Reading a nanobody interface on an acetyltransferase

A tryptophan sits on a strand of the target, an acetyltransferase from Actinomycetes, with helices lying nearby. The starting nanobody lays its third binding loop, CDR3, along that strand, backbone to backbone. All the structures and binding effects described here are computed, and none has been measured.

Target sequence: MEDLRDPLDFGRFVDELVAAALPESPRKPGYVKCTYLWIVEGDVVLGSLAIRHELNDFGLNEGGHIGYSVRPSARRRGHASKALNDALPVARELGISRVLVTCDEDNAGSRATIEKNSGLYEDSRNGKRRYWINTH

Starting nanobody: QVQLQESGGGLVQAGGSLRLSCAASGSTSGIISMGWYRQAPGKQRELVAHSIFGIGTYYADSVKGRFTISRDNAKNTVYLQMNSLKPEDTAVYYCNAIVRIGVGLIQAYWGQGTQVTVSS

In silico complex, binder last:
């Protein structure tokens, strides 16, 4: 059993965070800058969250500003909702006053997550429900 | 957001020493560790050392006994003292900070990198 307070075990935890291989923000013209974050519980990585700094056509119609993924074994335990809530101040610091967050029409879990974070429904496009959340 | 500023790289002969510095600024209260990684041309970025705040330090096997990471908490700065340098240590060295955001998020920040070149 690993003791994460042992320097060797904690070093392995840090290496696992880095090895999770979150993409670096694109820097080429025409590509949207992104901030990437790990979703965690204590020192266990459960998934990732991305904040797109601007909305291109894909972002506006399907992807939104914030996308996230939680591994199947950790879903439906409130982690996505906490992560979304924690990401709002990060988006505000990036200069985004309202974030667009989307979910598939048939994804009740994601819909509940967004609405719990005060998402205001605007419309649906290409099978995605589109919500706005103030970062204020 | 956290900004990392590296300094101290350069050219040095084998057997020599260099000291790298990395100062963190911005929203630094959430930093839980700072460390150094390196990347040689054509190779993957690899861990060199971590300073895990309040816990301790650890090192890659290839640098143990030669490199020492230390920190100045008042300045949010970490240092990498590199002794007995070998040509194999030639790489771009990147500062890294791991930052907890709220309850459920962690973000990694990276510096721009500083070149270390060890000539034989």
């Amino acid at each position: 059993m690993e003791d994460l307070r042992d320097p060797l075990d904690f070093g392995r935890f840090v290496d696992e965070l880095v090895a999770a291989a979150l993409p670096e923000s694109p820097r080429k013209p025409g590509y949207v800058k992104c901030t990437y974050l790990w979703i965690v519980e204590g020192d266990v990585v459960l998934g990732s969250l991305a904040i797109r700094h601007e909305l291109n056509d894909f972002g506006l119609n399907e992807g939104g500003h914030i996308g996230y993924s939680v591994r199947p074994s950790a879903r439906r335990r409130g982690h996505a909702s906490k992560a979304l809530n924690d990401a709002l101040p990060v988006a505000r610091e990036l200069g985004i006053s309202r974030v667009l967050v989307t979910c598939d029409e048939d994804n009740a879990g994601s819909r509940a997550t967004i609405e719990k974070n005060s998402g205001l429904y605007e419309d649906s496009r290409n099978g995605k429900r589109r919500y706005w959340i103030n970062t204020h | 957001q956290v900004q990392l500023q590296e300094s101290g790289g350069g050219l040095v002969q084998a057997g020599g020493s260099l000291r790298l510095s990395c100062a963190a600024s911005g929203s630094t209260s959430g930093i839980i560790s700072m460390g150094w990684y390196r990347q040689a041309p054509g190779k993957q970025r690899e861990l060199v050392a971590h300073s895990i705040f309040g816990i301790g330090t650890y090192y890659a096997d290839s640098v143990k006994g030669r490199f020492t990471i230390s920190r100045d908490n008042a300045k949010n700065t970490v240092y990498l003292q590199m002794n007995s340098l070998k040509p194999e240590d030639t790489a771009v060295y990147y500062c890294n900070a791991i930052v907890r955001i709220g309850v459920g998020l962690i973000q990694a920040y990276w510096g721009q990198g500083t070149q270390v070149t060890v000539s034989s």

Numbering is sequential along each chain and follows no antibody scheme. Mutations always belong to the binder, and each candidate is made from the working design, the best so far.

The first candidate is p.Ser27Asn/p.Ile52Val/p.Leu105Tyr. Ser27 in CDR1 grazes target Glu93, Ile52 in CDR2 rests on target Phe10, and Leu105 in CDR3 fills a pocket of target Leu37, Ile39, Ala83, Asp86 and Ala87. Is this predicted to be a stronger binder or a weaker one?

Result: A weaker one, so the starting design stays. No reliable pose emerges, perhaps because tyrosine is too bulky for the pocket.

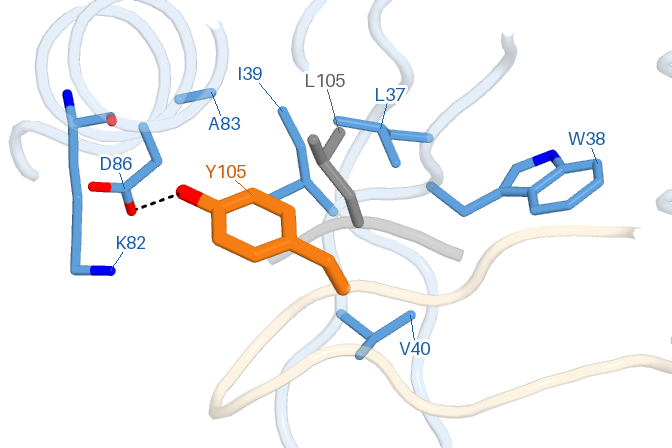
The p.Leu105Tyr site, with the old side chain gray, the new one orange, and target residues including Leu37, Ile39 and Asp86 blue. Only one of the repeated predictions is pictured each time, with dashes for its possible hydrogen bonds; the discussion ignores those that don't recur across predictions.

In CDR3, Ile106 pairs with the backbone of target Trp38 and touches target Leu17, Trp38 and Val40, while Gln107 lies on target Leu37. Does p.Ile106Leu/p.Gln107Arg bind better or worse?

Result: Better; predicted binding improves, and both mutations carry forward. Leu106 keeps the backbone bond and meets target Leu4, Phe13 and Val40. Arg107 adds target Thr35, although binder His50 leaves target Val14. A better fit along the strand may explain the gain.

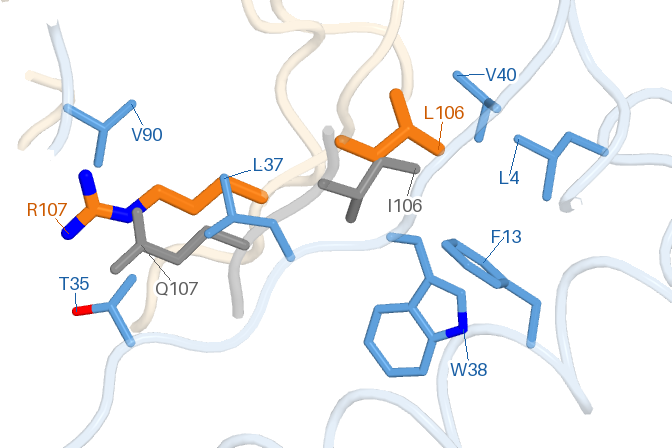
The p.Ile106Leu/p.Gln107Arg sites with target Phe13, Thr35, Leu37, Trp38 and Val40.

Tyr58 in CDR2 covers target Pro7, Leu8 and Gly11, and the backbone of Val103 in CDR3 hydrogen-bonds to target Asp86. Does p.Tyr58Asp/p.Val103Asp bind more tightly?

Result: No, predicted binding is essentially unchanged, and the working design stays. Asp103 forms a salt bridge with target Lys82, but Asp58 only brushes target Pro7. The gain and loss may cancel.

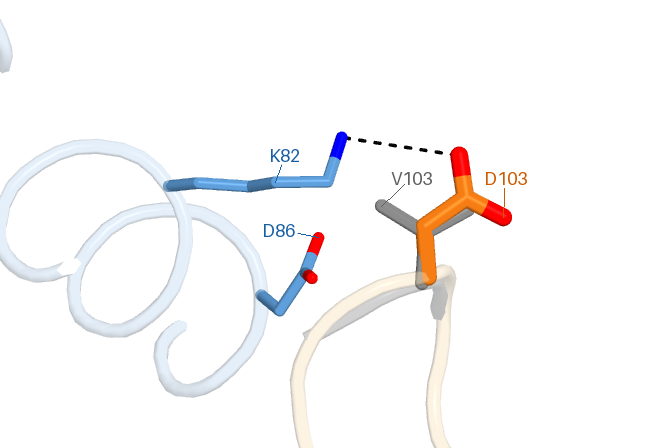
The p.Val103Asp site with target Lys82 and Asp86.

Consider p.Gly30Ser/p.Ser33Gly/p.Val103Thr. In CDR1, Gly30 has no lasting contact and Ser33 touches target Phe10; Val103 has its backbone bond to target Asp86. Should we expect a stronger binder or a weaker one?

Result: A stronger one by prediction, and all three mutations are kept. Thr103 retains the bond, while Ser30 and Gly33 make no stable contact. Threonine may suit the charged surroundings, but the contacts do not explain the gain.

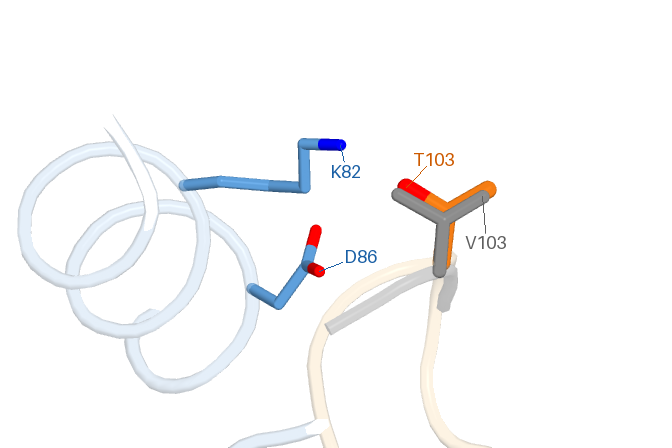
The p.Val103Thr site with target Lys82 and Asp86.

Binder Ile52 rests on target Phe10, and binder Leu106 now lies against target Trp38 and Val40. Does p.Ile52Leu/p.Leu106Met bind better or worse?

Result: Neither; predicted binding is about the same, and the pair is set aside. Leu52 adds target Leu4. Met106 keeps its backbone bond but loses packing against target Trp38, and binder Arg107 leaves target Thr35. These similar hydrophobic side chains seem to make an even trade.

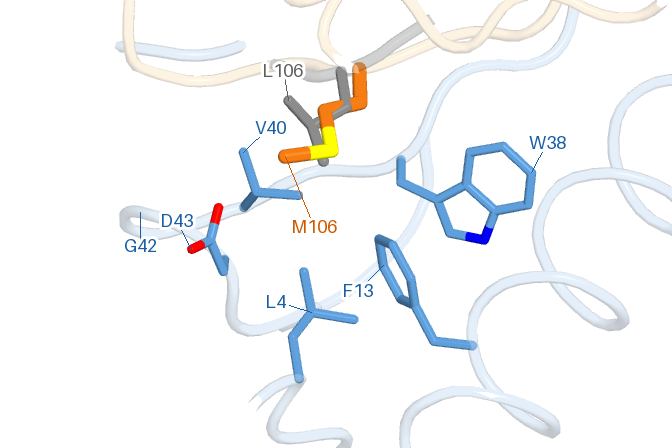
The p.Leu106Met site with target Phe13, Trp38 and Val40.

Binder Ile32 has no regular partner, and binder Ile98 skims target Phe13 and Leu17. Gly104 in CDR3 bonds through its backbone to target Val40 and Asp86. Does p.Ile32Phe/p.Ile98Pro/p.Gly104Ser bind more tightly?

Result: No; predicted binding is weaker, and none is kept. Yet Phe32 reaches target Leu4 and Asp43, and Ser104 adds hydrogen bonds to target Lys82, Ala83 and Asp86. Proline or the loss of glycine may strain the loop enough to outweigh them.

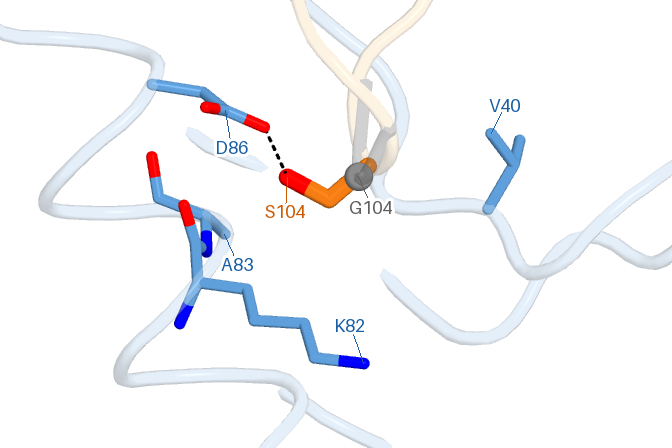
The p.Gly104Ser site with target Val40, Lys82, Ala83 and Asp86.

Binder Tyr58 now sits against target Pro7 and Phe10, and binder Leu105 occupies its pocket. Is p.Tyr58Lys/p.Leu105Met a stronger binder or a weaker one?

Result: A weaker one by prediction, so it is dropped. Lys58 touches target Gly11 instead, and Met105 adds target Trp38 and Leu49. Despite gains elsewhere, binder Arg100 loses its bonds to target Gly42 and Asp43, and binder Gly104 its bond to target Asp86. The longer methionine may displace the loop.

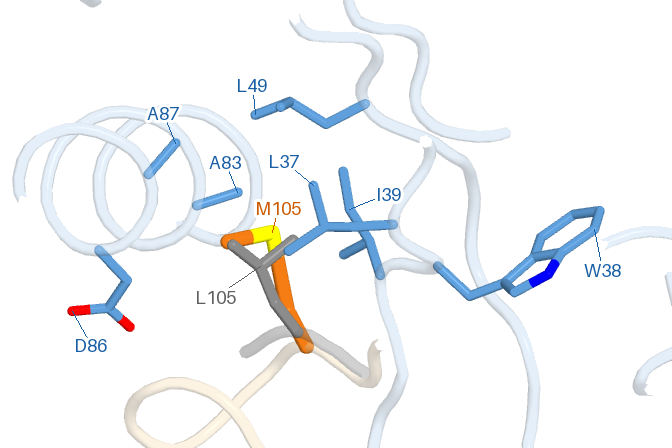
The p.Leu105Met site with target Leu37, Trp38, Ile39 and Leu49.

In CDR3, Ile101 grazes target Leu37, Asp86 and Val90, Leu106 contacts target Trp38 and Val40, and Arg107 spans target Thr35 and Leu37. Does p.Ile101Lys/p.Leu106Ile/p.Arg107Ser bind better or worse?

Result: Worse; predicted binding drops sharply, and the working design stays. There is no dependable pose to interpret. The starting design accommodates Ile106, so suspicion falls more on the added lysine or the lost arginine.

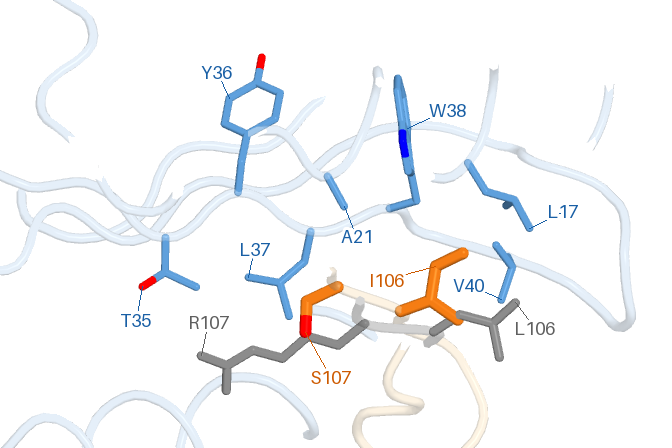
The p.Leu106Ile/p.Arg107Ser sites with target Thr35, Leu37, Trp38 and Val40.

Take p.Tyr58Trp/p.Ile101Tyr, replacing the ring against target Pro7 and Phe10 and the side chain that skims target Val90. Does it bind more tightly?

Result: No; modelled binding is weaker, and neither is adopted. Trp58 adds a hydrogen bond to the backbone of target Pro7, Tyr101 meets target Val90 and bonds to target Glu93, and binder Arg107 forms a salt bridge with that glutamate. These added contacts leave the loss unexplained.

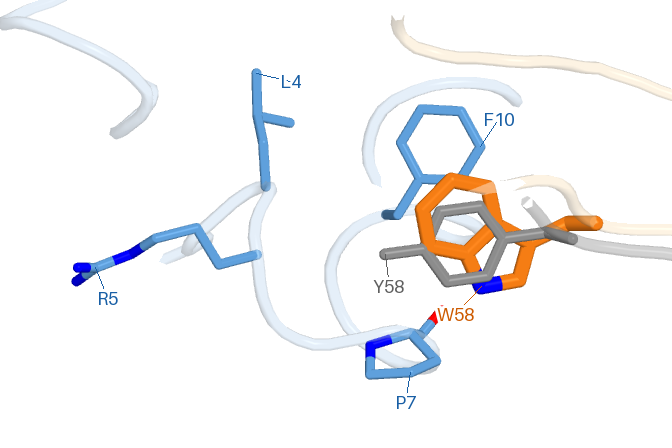
The p.Tyr58Trp site with target Pro7 and Phe10.

Binder Gly104 bonds to target Val40 and Asp86, next to binder Leu105 in the pocket. Is p.Gly104Ala/p.Leu105Glu a stronger binder or a weaker one?

Result: A far weaker one by prediction, and it is discarded. No trustworthy pose appears. Burying a negative charge in a mostly hydrophobic pocket beside target Asp86 is probably costly, and alanine may crowd the backbone pairing.

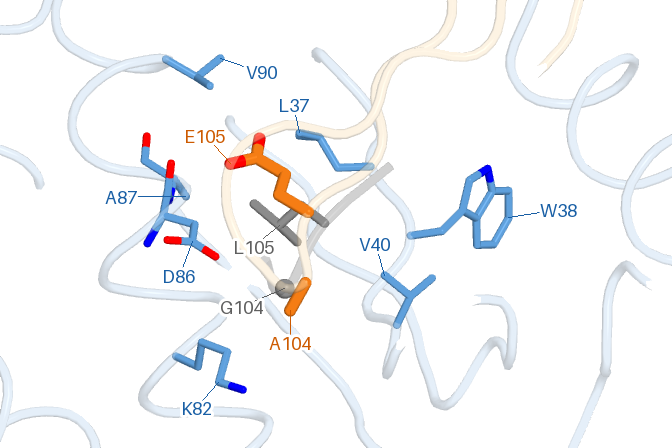
The p.Gly104Ala/p.Leu105Glu candidate laid onto the earlier pose, with target Leu37, Val40 and Asp86.

Binder Ile32 lacks a steady contact, while Arg100 in CDR3 bonds to the backbone of target Gly42 and forms a salt bridge with target Asp43. Does p.Ile32Tyr/p.Arg100Asn bind better or worse?

Result: Worse; computed binding drops, and the working design stays. Tyr32 touches target Leu4 and takes over the bond to target Gly42, but Asn100 holds nothing and binder Gly104 releases target Asp86. The lost charge pair plausibly contributes, even though salt bridges form elsewhere.

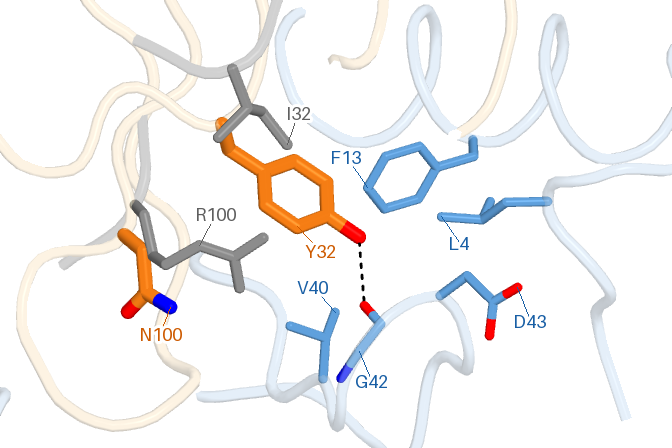
The p.Ile32Tyr/p.Arg100Asn sites with target Leu4, Gly42 and Asp43.

Binder Ile52 touches target Phe10, and the backbone of binder Thr103 bonds to target Asp86. Does p.Ile52Met/p.Thr103Trp bind more tightly?

Result: No; predicted binding is weaker, and neither is kept. Both contacts persist, so the cause is unclear, though the large tryptophan finds no new partner.

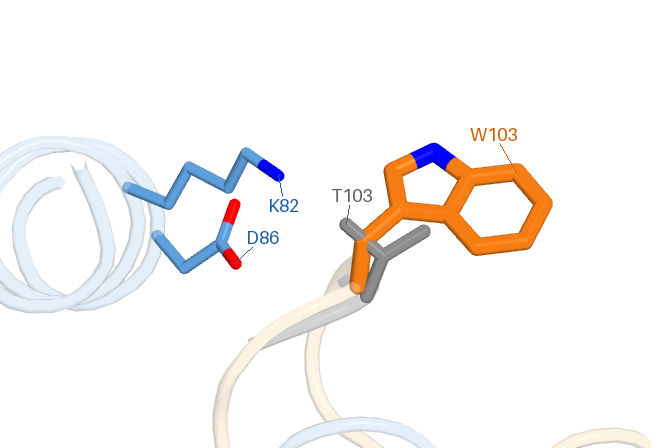
The p.Thr103Trp site with target Lys82 and Asp86.

Now p.Thr103Ile/p.Leu106Ile/p.Arg107Gly alters the residues that meet, respectively, target Asp86, target Trp38 and Val40, and target Thr35 and Leu37. Is it a stronger binder or a weaker one?

Result: A weaker one in the model, so it is set aside. Ile103 adds target Lys82 and Ile106 adds target Leu4, but Gly107 scarcely reaches target Leu37. Losing arginine's long side chain may outweigh the extra packing.

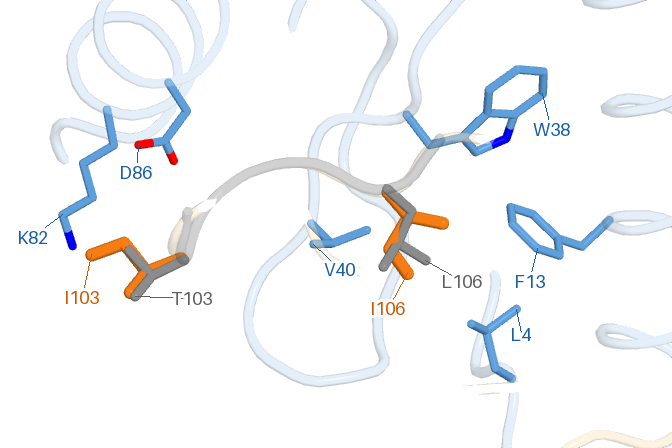
The p.Thr103Ile/p.Leu106Ile sites with target Leu4, Trp38, Lys82 and Asp86.

Binder Leu105 fills the pocket, and binder Leu106 lies against target Trp38 and Val40. Does p.Leu105Phe/p.Leu106Gly bind better or worse?

Result: Worse; predicted binding falls steeply, and the working design stays. No pose is convincing. The ring may overfill the pocket, as suspected for tyrosine, while glycine removes hydrophobic surface and may loosen the strand.

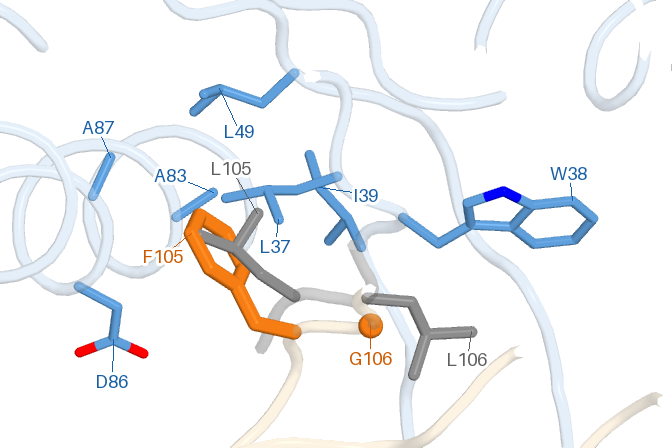
The p.Leu105Phe/p.Leu106Gly sites with target Leu37, Trp38, Ile39 and Ala83.

Binder Thr103 bonds to target Asp86, and binder Arg107 stretches over target Thr35 and Leu37. Does p.Thr103Lys/p.Arg107Ser bind more tightly?

Result: No; predicted binding is far weaker, and both are dropped. Lys103 keeps the backbone bond, and Ser107 touches only target Leu37. Removing arginine again accompanies a loss, but this modest contact change does not explain its size.

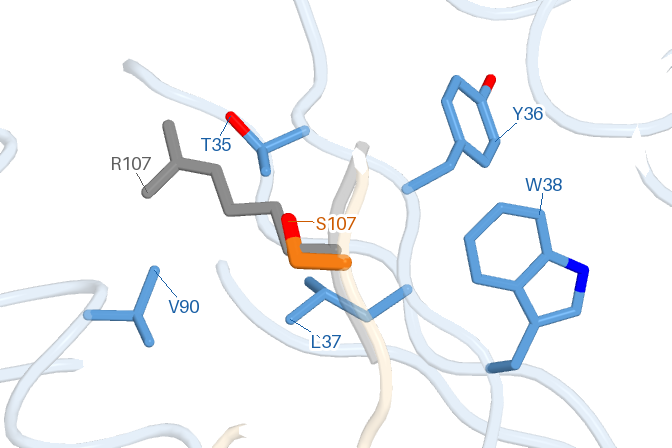
The p.Arg107Ser site with target Thr35, Leu37 and Val90.

Consider p.Tyr58His/p.Leu105Val, which replaces the ring on target Pro7 and Phe10 and the leucine in the pocket. Is it a stronger binder or a weaker one?

Result: A stronger one by prediction, and it becomes the working design. His58 keeps target Phe10, and Val105 nestles against target Leu37, Trp38, Ile39 and Ala83. Binder Ile101 and Arg107 settle on target Val90, and the arginine gains a salt bridge with target Glu93. Compact, strand-favoring valine may seat the loop better, though histidine could share the credit.

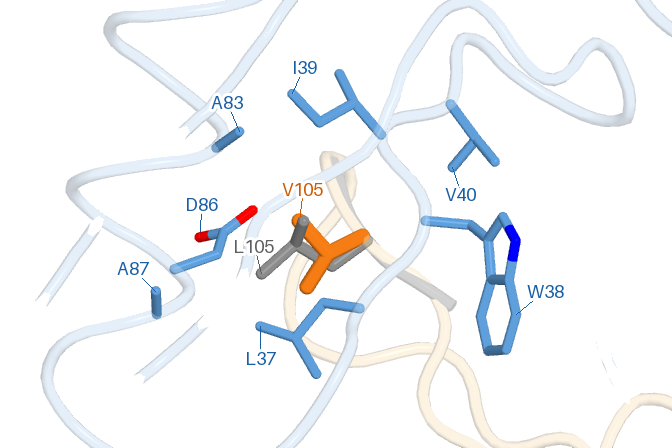
The p.Leu105Val site with target Leu37, Trp38, Ile39 and Ala83.

Ile55 in CDR2 leans on target Arg5. In CDR3, Thr103 bonds to target Asp86 and Tyr109 brushes target Glu93. Does p.Ile55His/p.Thr103Asn/p.Tyr109His bind better or worse?

Result: Worse; computed binding drops greatly, and none carries forward. His55 trades its packing for a hydrogen bond to target Asp43, Asn103 keeps the backbone bond, and His109 has no lasting contact. The trade may be poor, but no single mutation can be blamed.

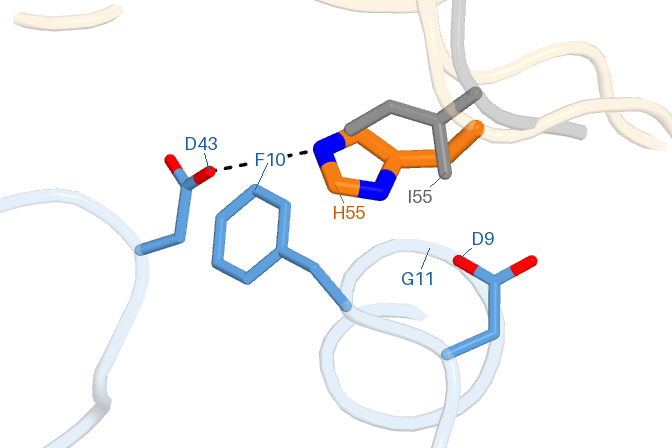
The p.Ile55His site, with the old binder laid onto the new pose, near target Phe10 and Asp43.

Binder Gly104 bonds to target Val40 and Asp86, and binder Tyr109 lightly touches target Glu93. Does p.Gly104Leu/p.Tyr109Pro bind more tightly?

Result: No; predicted binding is far weaker, and the working design stays. The pose shifts: Leu104 enters the pocket, binder Thr103 takes over the pairing with target Val40, and Pro109 has no steady partner. The loop appears to slip by one residue, which may explain why other binder residues lose contacts with target Arg5, Phe10 and Val14.

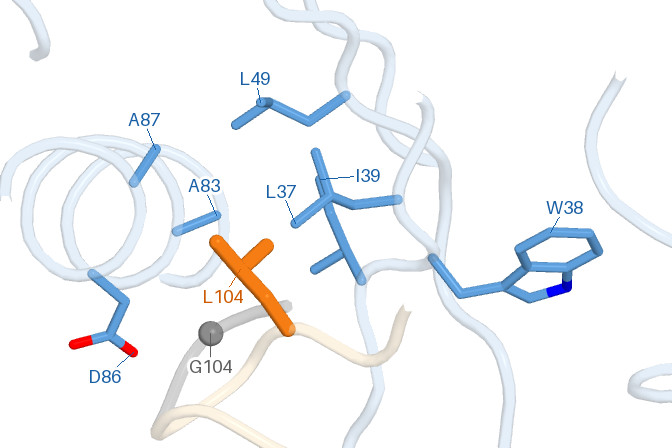
The p.Gly104Leu site, with the old binder laid onto the new pose, among target Leu37, Ile39, Ala83 and Asp86.

The best design overall is p.Gly30Ser/p.Ser33Gly/p.Tyr58His/p.Val103Thr/p.Leu105Val/p.Ile106Leu/p.Gln107Arg. It is predicted to bind far better than the start, with a confidently modelled interface.

Final nanobody: QVQLQESGGGLVQAGGSLRLSCAASGSTSSIIGMGWYRQAPGKQRELVAHSIFGIGTHYADSVKGRFTISRDNAKNTVYLQMNSLKPEDTAVYYCNAIVRIGTGVLRAYWGQGTQVTVSS

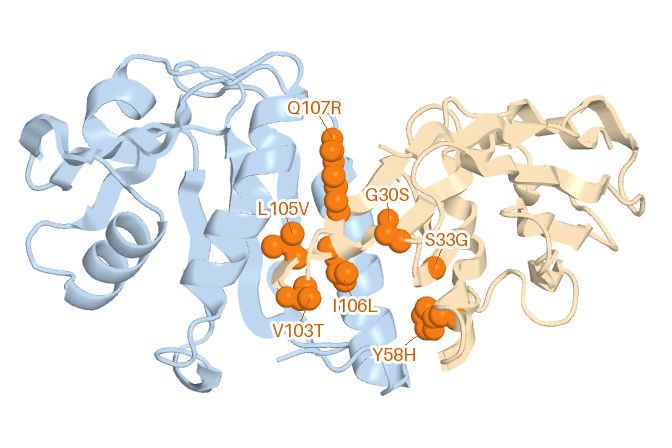
The whole final complex, with the target pale blue, the binder pale orange, and side chains that differ from the start as orange spheres.

The predictions favor a CDR3 that pairs with the target strand, joining binder Gly104 to target Val40 and binder Leu106 to target Trp38. On the binder, they prefer threonine at 103, glycine at 104, a compact aliphatic side chain at 105, and leucine or methionine at 106. Arginines at 100 and 107 flank this stretch and pair with target Asp43 and Glu93. Beyond CDR3, binder His50, Ile52 and His58 gather around target Phe10, while framework Tyr37, Leu47 and Trp110 cover the hydrophobic face of that helix.

The predictions disfavor candidates with an aromatic, long or charged residue at binder position 105, a side chain at 104, or either arginine removed. Because mutations always arrive in groups, these preferences remain inferences. Added contacts alone are a poor guide, and the favored designs all preserve the backbone pairing.